The target is a leucine-rich repeat domain-containing protein from Treponema sp.

Target sequence: ISVLGNEELPVNHLEFIRCPKLEDLEEFPSKFPNLTYLKFDHCKNIKDYSPLAKLKNLEELHIFESAPIADFSFLREMEKLSSVRIFKTKVIASDTTILDEIPAKVELCLTD

Starting nanobody, numbered sequentially along the chain: QVQLQESGGGLVMTGGSLRLSCAVSGRTDDISSVAWFRQAPGKEREFVSGMWWDGNIRYSADSVKDRFTISRDKTKNTVYLQMNSLKPEDTAVYYCAAAEDFDLTTAGRESQYDYWGQGTQVTVSS

Co-folded model of the target and the binder:
Amino acid sequence: ISVLGNEELPVNHLEFIRCPKLEDLEEFPSKFPNLTYLKFDHCKNIKDYSPLAKLKNLEELHIFESAPIADFSFLREMEKLSSVRIFKTKVIASDTTILDEIPAKVELCLTD
Amino acid sequence: QVQLQESGGGLVMTGGSLRLSCAVSGRTDDISSVAWFRQAPGKEREFVSGMWWDGNIRYSADSVKDRFTISRDKTKNTVYLQMNSLKPEDTAVYYCAAAEDFDLTTAGRESQYDYWGQGTQVTVSS
Repeated sequence: ISVLGNEELPVNHLEFIRCPKLEDLEEFPSKFPNLTYLKFDHCKNIKDYSPLAKLKNLEELHIFESAPIADFSFLREMEKLSSVRIFKTKVIASDTTILDEIPAKVELCLTD
Repeated sequence: QVQLQESGGGLVMTGGSLRLSCAVSGRTDDISSVAWFRQAPGKEREFVSGMWWDGNIRYSADSVKDRFTISRDKTKNTVYLQMNSLKPEDTAVYYCAAAEDFDLTTAGRESQYDYWGQGTQVTVSS
């Protein structure tokens, strides 16, 4: 972002489909500050979703058949989030109470 | 070199659908990403939607969120833009563009794209 200055980028909607090389999300907030929609589909090797907490404009987060979710606390900081869909994705988090506490609509369909 | 040819434009009623096609020919091994842009009368050309050539990453502008879907037929080297729930604001000439060296952080900038088609007109009537 510092290299680009304050230039507004036109990408607001981003989908990753079958991206096994996608592992580290640390740079996402700085590279895509204006995302409103983010989807991971068959992205099995994401190591940590917590960097997504800094996506301040994100309205929809979809995680389909992707890397396990070990912690939901990152959702607390996402103030514009209105929809979370987690389908066929393992949830290994020990505490899921935040899913009942956030204002976003949460649709959860765990693996069989 | 790479040549791009758009087709599928036309007149459609509000709420209708169209599917645009972009036939990609020439040295397609050099292409990393393809995108659709549009230019309405009297306005600057604007980014609509794009994808990596291998299909793994798709990206778009909010103005077409949930209505337009970009896809590719690998057997024909053809990129599609499925346009649903069309509005009069979608009236424009639609251009297909392709990039050899693509940086997702600058996706949607016209200067990133090396090859351009001639455009196809889409008109949405009320």

All structures here are predicted, and every binding outcome is computed from them rather than measured.

The first variant pairs Y59→R in CDR2 with T105→Y in CDR3. Binder Y59 rests against target V11, and T105 against target K31 and F32. Predicted binding deteriorates versus the starting design, which remains the running best. The variant cannot be placed reliably on the target, and the effects of the two mutations cannot be separated.

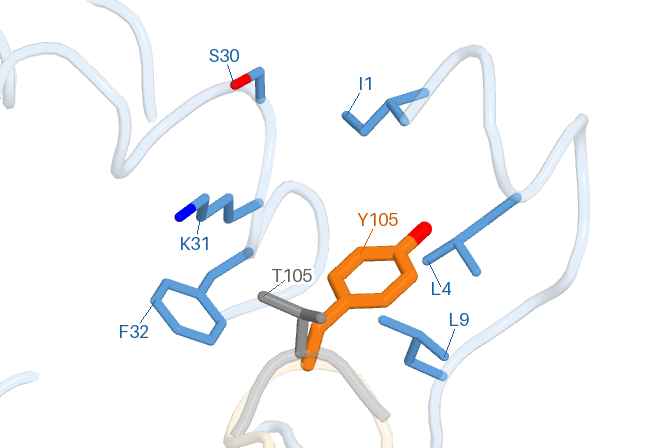
T105→Y overlaid on the earlier design's pose, with the old side chain gray, the new one orange and target residues, including K31 and F32, blue. Throughout, dashed lines are the polar contacts of just the one model drawn; some don't hold up in repeat predictions, and the text doesn't count them.

G108→Y and R109→F alter CDR3, where G108 grazes target P10 and R109 forms a salt bridge with target E7. Introducing them decreases predicted affinity. No dependable pose emerges. Losing the charge pair may contribute, but neither mutation is tested alone here.

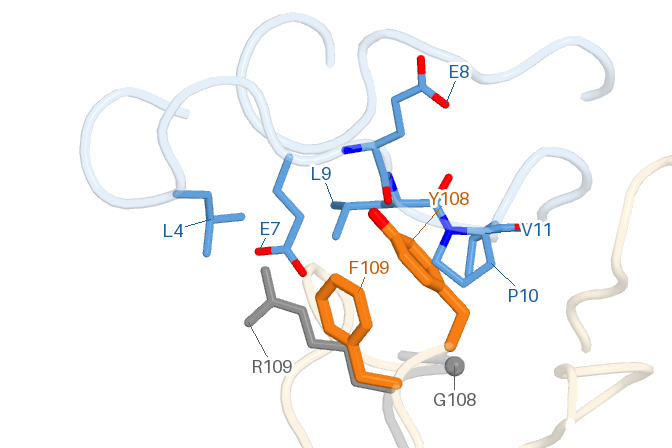
G108→Y and R109→F overlaid on the earlier pose, near target E7, L9 and P10.

I57→V shortens a CDR2 side chain lying against target F16, while T106→R changes a CDR3 residue with no persistent target contact. Following these mutations, the modelled complex is more stable, and both enter the running best. V57 still meets target F16 and R106 finds no steady partner, so these contacts do not explain the gain.

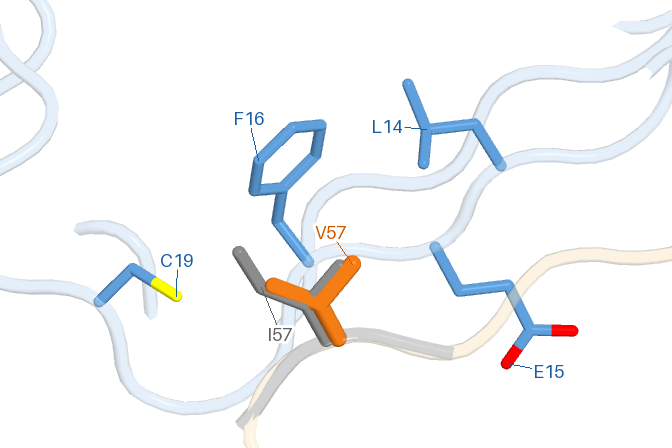
I57→V beside target L14, E15 and F16.

L104→F enlarges a CDR3 residue that sits against target L14, F16 and F32. For predicted binding, the mutation is beneficial, and it is carried forward. F104 keeps only target F32, while binder F47 loses target V11 and binder T105 loses target F32. A favorable pairing of aromatic rings may make up for the narrower contact.

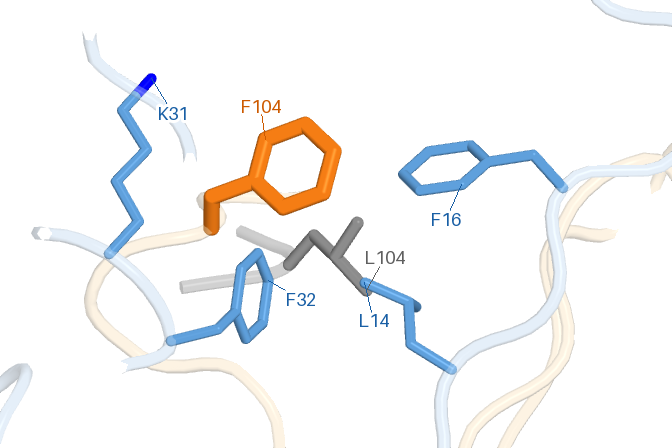
L104→F among target L14, F16, K31 and F32.

N56→S changes a CDR2 residue that pairs backbone to backbone with target I17 and also hydrogen-bonds through its side chain to the backbone of target I17 and R18. The prediction is a probable wash, and the running best keeps N56. Serine retains only the backbone pairing, and binder F104 gains target K31. The asparagine's extra bonds appear dispensable.

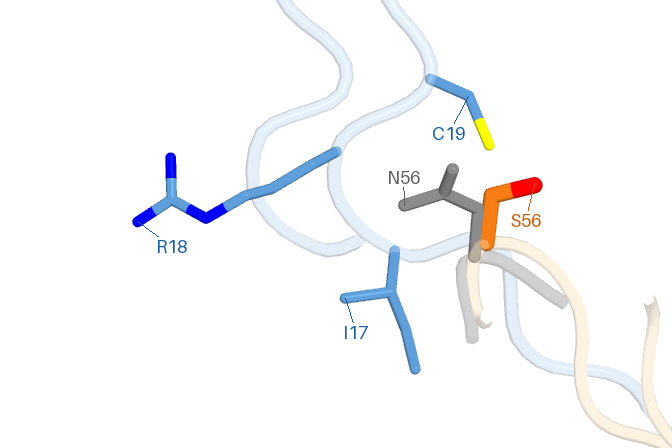
N56→S beside target I17, R18 and C19.

F102→L replaces a CDR3 ring that has no lasting contact with the target. Computed binding deteriorates versus the running best. L102 makes no steady contact either. Elsewhere, binder F47 gains target V11, F104 gains target L14, and R109 loses target L9. The ring may help shape the loop, though the contacts offer no clear explanation.

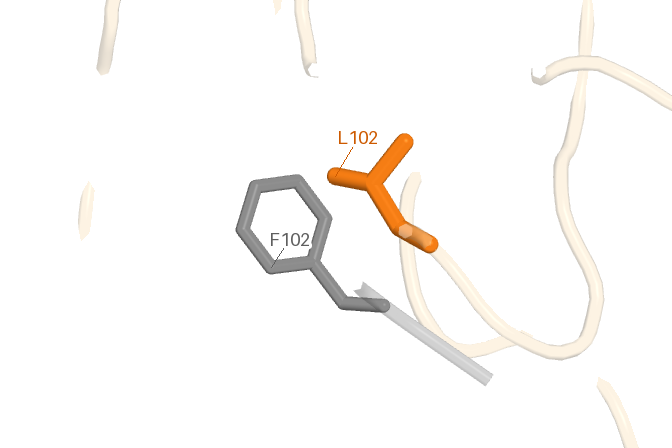
F102→L, with no target residue near enough to be drawn.

R58→Y and Y59→R change neighbors in CDR2. R58 holds target E15 through both a backbone hydrogen bond and a salt bridge, and Y59 leans on target V11. Introducing the pair sharply decreases predicted affinity, leaving no trustworthy pose. Moving the arginine along by one position probably cannot preserve the salt bridge, since adjacent side chains in an extended strand point opposite ways.

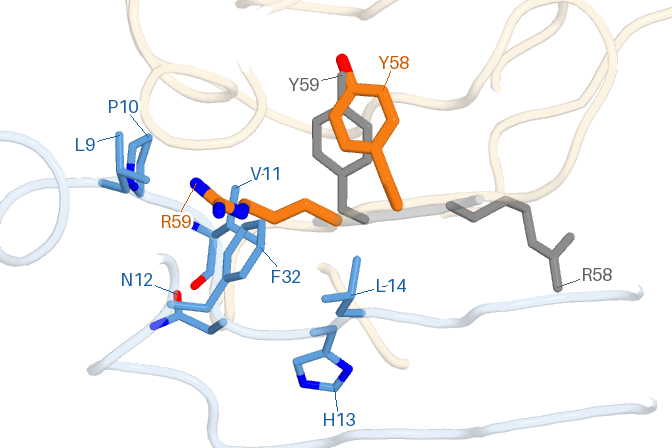
R58→Y and Y59→R overlaid on the earlier pose, with target V11, N12, H13 and L14.

G108→Y, now alone, puts a large ring where glycine only brushes target P10 and V11. The modelled complex is about equally stable, so the running best is unchanged. Y108 lies against target V11 and N12, hydrogen-bonding to N12 and to the backbone of N12 and H13. However, binder S60 and D62 lose backbone hydrogen bonds to target N12, and binder F47 leaves target P10. The gains and losses plausibly cancel.

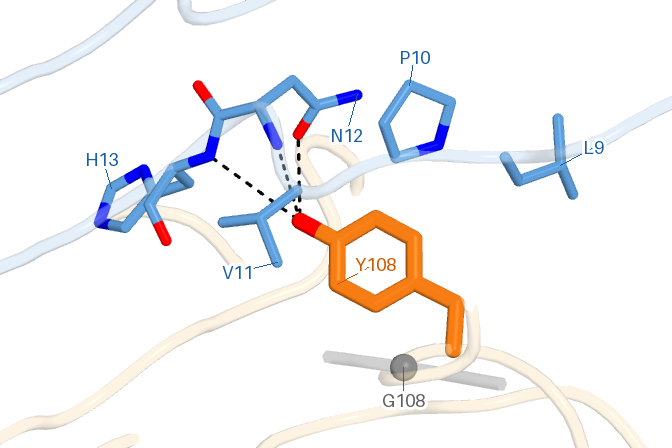
G108→Y beside target P10, V11, N12 and H13.

Y59→M and F104→L replace two aromatic residues, which touch target V11 and F32 respectively. As far as predicted binding goes, the pair is neutral, and it is not kept. M59 still meets target V11, L104 reaches target K31 and F32, and binder F47 regains target V11. Flexible nonpolar side chains seem able to stand in at both sites, although opposing effects could be hidden.

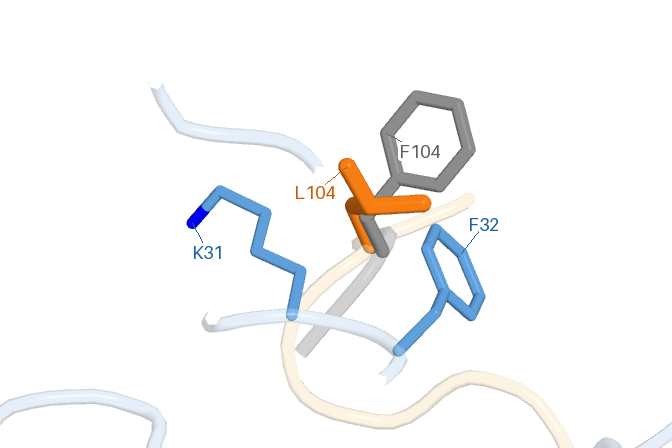
F104→L next to target K31 and F32.

G55→V, N56→Y and V57→A rewrite a stretch of CDR2. G55 skims target I17, N56 hydrogen-bonds to target I17 and R18, and V57 contacts target F16. The prediction is a probable impairment, and a large one. Yet V55 reaches target F16 and C19, Y56 keeps the backbone pairing, A57 still touches target F16, and binder F104 gains target L14. Strain from replacing glycine is one possibility, but the contacts do not account for so large a drop.

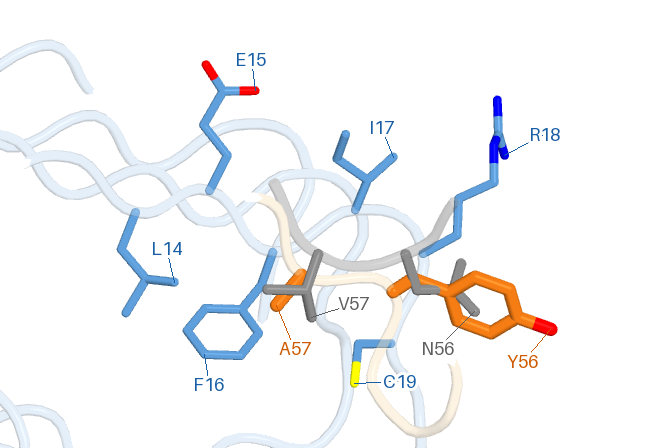
N56→Y and V57→A along target F16, I17, R18 and C19.

R58→Y by itself replaces the arginine that pairs with both the backbone and the carboxylate of target E15. Predicted binding deteriorates steeply versus the running best, and the binder has no reliable placement. Tyrosine could in principle make the same backbone bond, so the lost positive charge is a likely cause. This mutation alone could account for the earlier result with Y59→R.

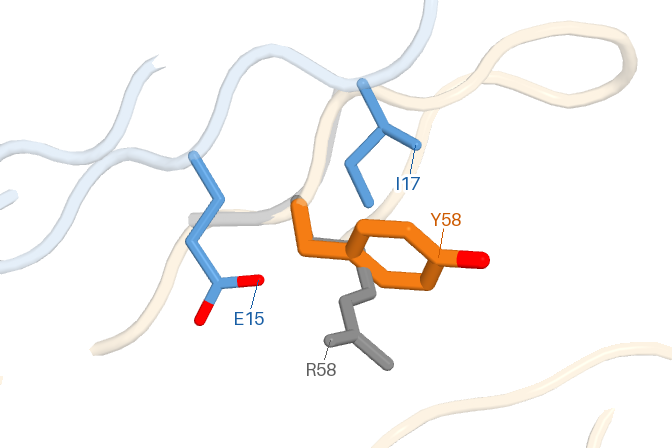
R58→Y overlaid on the earlier pose, beside target E15 and I17.

F104→L, A107→G and Q112→R all fall in CDR3. F104 contacts target F32, A107 lightly touches target L9, P10, V11 and F32, and Q112 has no steady partner. Introducing the three greatly decreases expected affinity. L104 meets target L14 and F32, G107 grazes only target P10 and V11, and R112 remains unengaged. Since leucine is tolerated at 104 alongside Y59→M, suspicion falls on the other two mutations, perhaps through a loop loosened by glycine.

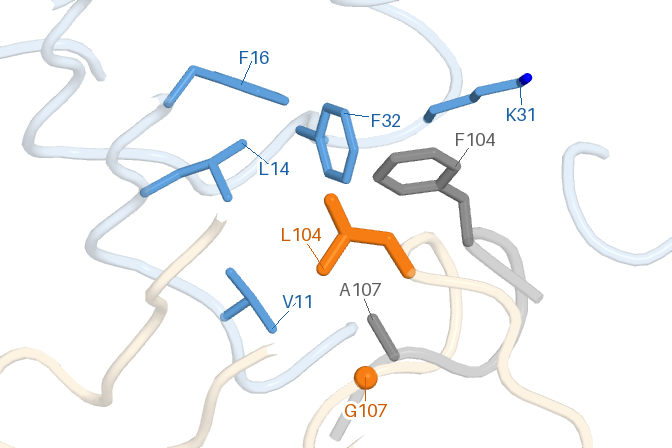
F104→L and A107→G near target V11, L14 and F32.

F104→K puts a charged side chain in place of the ring that rests on target F32. Following this mutation, the complex is predicted to be far less stable, with no well-defined pose. The patch around target L14, F16 and F32 is nonpolar and probably cannot repay the cost of burying a charge. Nearby target K31 may add repulsion.

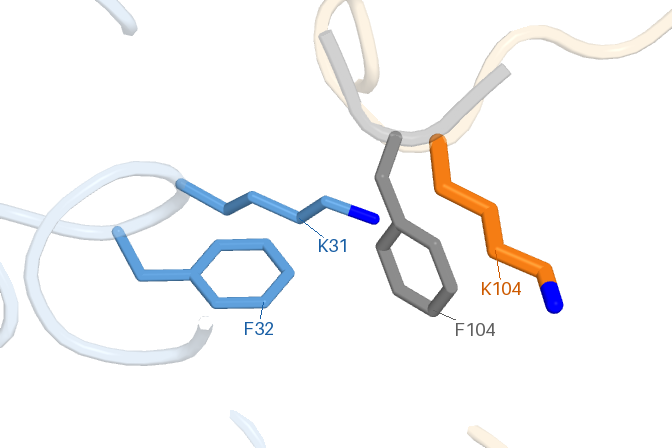
F104→K beside target K31 and F32.

F104→N, T105→L and R109→G come together in the next variant. In the running best, F104 touches target F32, T105 brushes target N6 and L9, and R109 lies along target L9 while hydrogen-bonding to the backbone of target G5. For predicted binding, the set is strongly detrimental. No credible pose is found. A polar residue at 104 may suit the patch as poorly as lysine does, but the other mutations could share the blame.

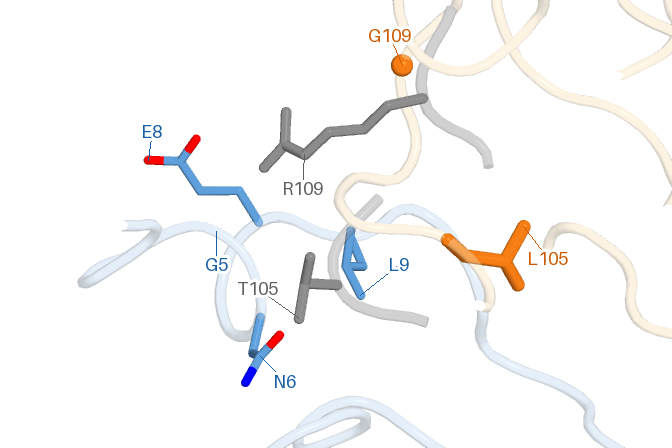
T105→L and R109→G overlaid on the earlier pose, near target G5, N6, E8 and L9.

Y59→I exchanges the ring against target V11 for a branched aliphatic side chain. The computed result is a probable severe impairment, and the binder's position becomes uncertain. Given that methionine is tolerated in an earlier pair, nonpolar character alone seems insufficient. Isoleucine branches close to the backbone and may lack the necessary reach or shape.

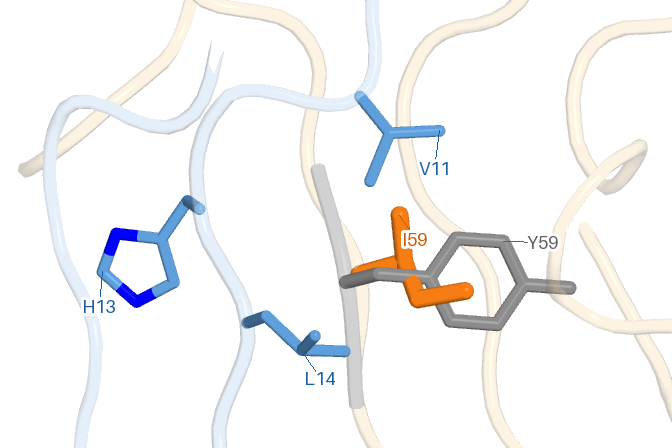
Y59→I near target V11, H13 and L14.

N56→S, F104→L and G108→Y are combined. Beforehand, N56 hydrogen-bonds to target I17 and R18, F104 rests on target F32, and G108 skims target P10 and V11. Predicted binding improves over the running best, and all three are kept. S56 holds the backbone pairing with target I17, and L104 meets target L14 and F32. Y108 covers target V11 and hydrogen-bonds to target N12 and the H13 backbone.

Elsewhere, binder T105 gains target F32 and R109 bonds to the backbone of target N6, while binder F47, Y59 and S60 lose their links to target P10, V11 and N12 respectively. None of these mutations brings a predicted gain in its earlier variants, so they may work through a joint adjustment of the loops.

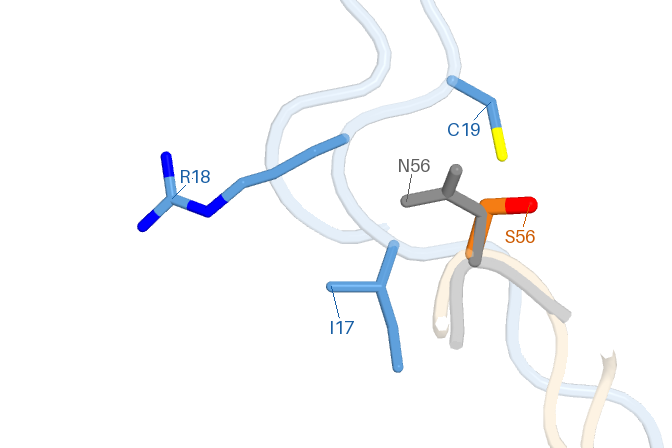
N56→S next to target I17, R18 and C19.

This variant is the overall best, with a confidently modelled interface and far better predicted binding than the start. It carries N56→S, I57→V, T106→R and G108→Y, with position 104 back at its original leucine.

Final sequence: QVQLQESGGGLVMTGGSLRLSCAVSGRTDDISSVAWFRQAPGKEREFVSGMWWDGSVRYSADSVKDRFTISRDKTKNTVYLQMNSLKPEDTAVYYCAAAEDFDLTRAYRESQYDYWGQGTQVTVSS

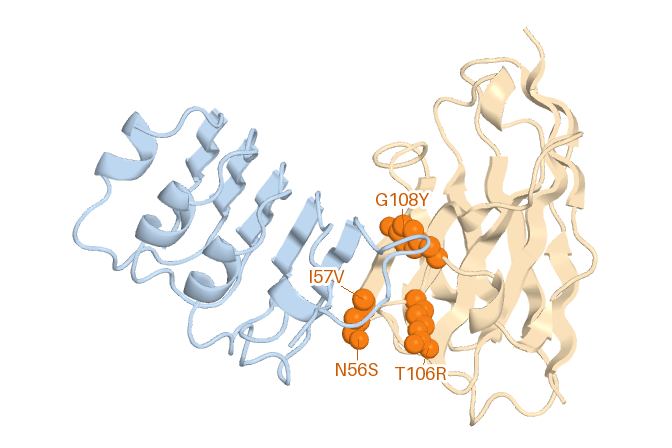
The final complex, with the target pale blue, the binder pale orange and side chains that differ from the start as orange spheres.

The predictions favor a binder whose CDR2 pairs its backbone with the target strand at E15 and I17. Position 58 calls for arginine to bridge to target E15, position 57 suits a modest nonpolar side chain against target F16, and position 56 accepts serine or asparagine. Framework S60, D62 and K65 add polar contacts to target H13, N12 and E60, though no variant tests them.

In CDR3, the predictions favor leucine or phenylalanine at 104 against target F32, with T105 alongside and R109 on the target's N6 to L9 loop. Tyrosine at 108 engages target V11 to H13, but accompanies a gain only with S56 and L104. The clearest things to avoid are tyrosine at 58, isoleucine at 59, lysine at 104 and leucine at 102, even though that last position has no steady target contact. Changes to G55, T105, A107, R109 and Q112, like arginine at 59, appear only in unfavorable combinations, so their individual costs remain unknown.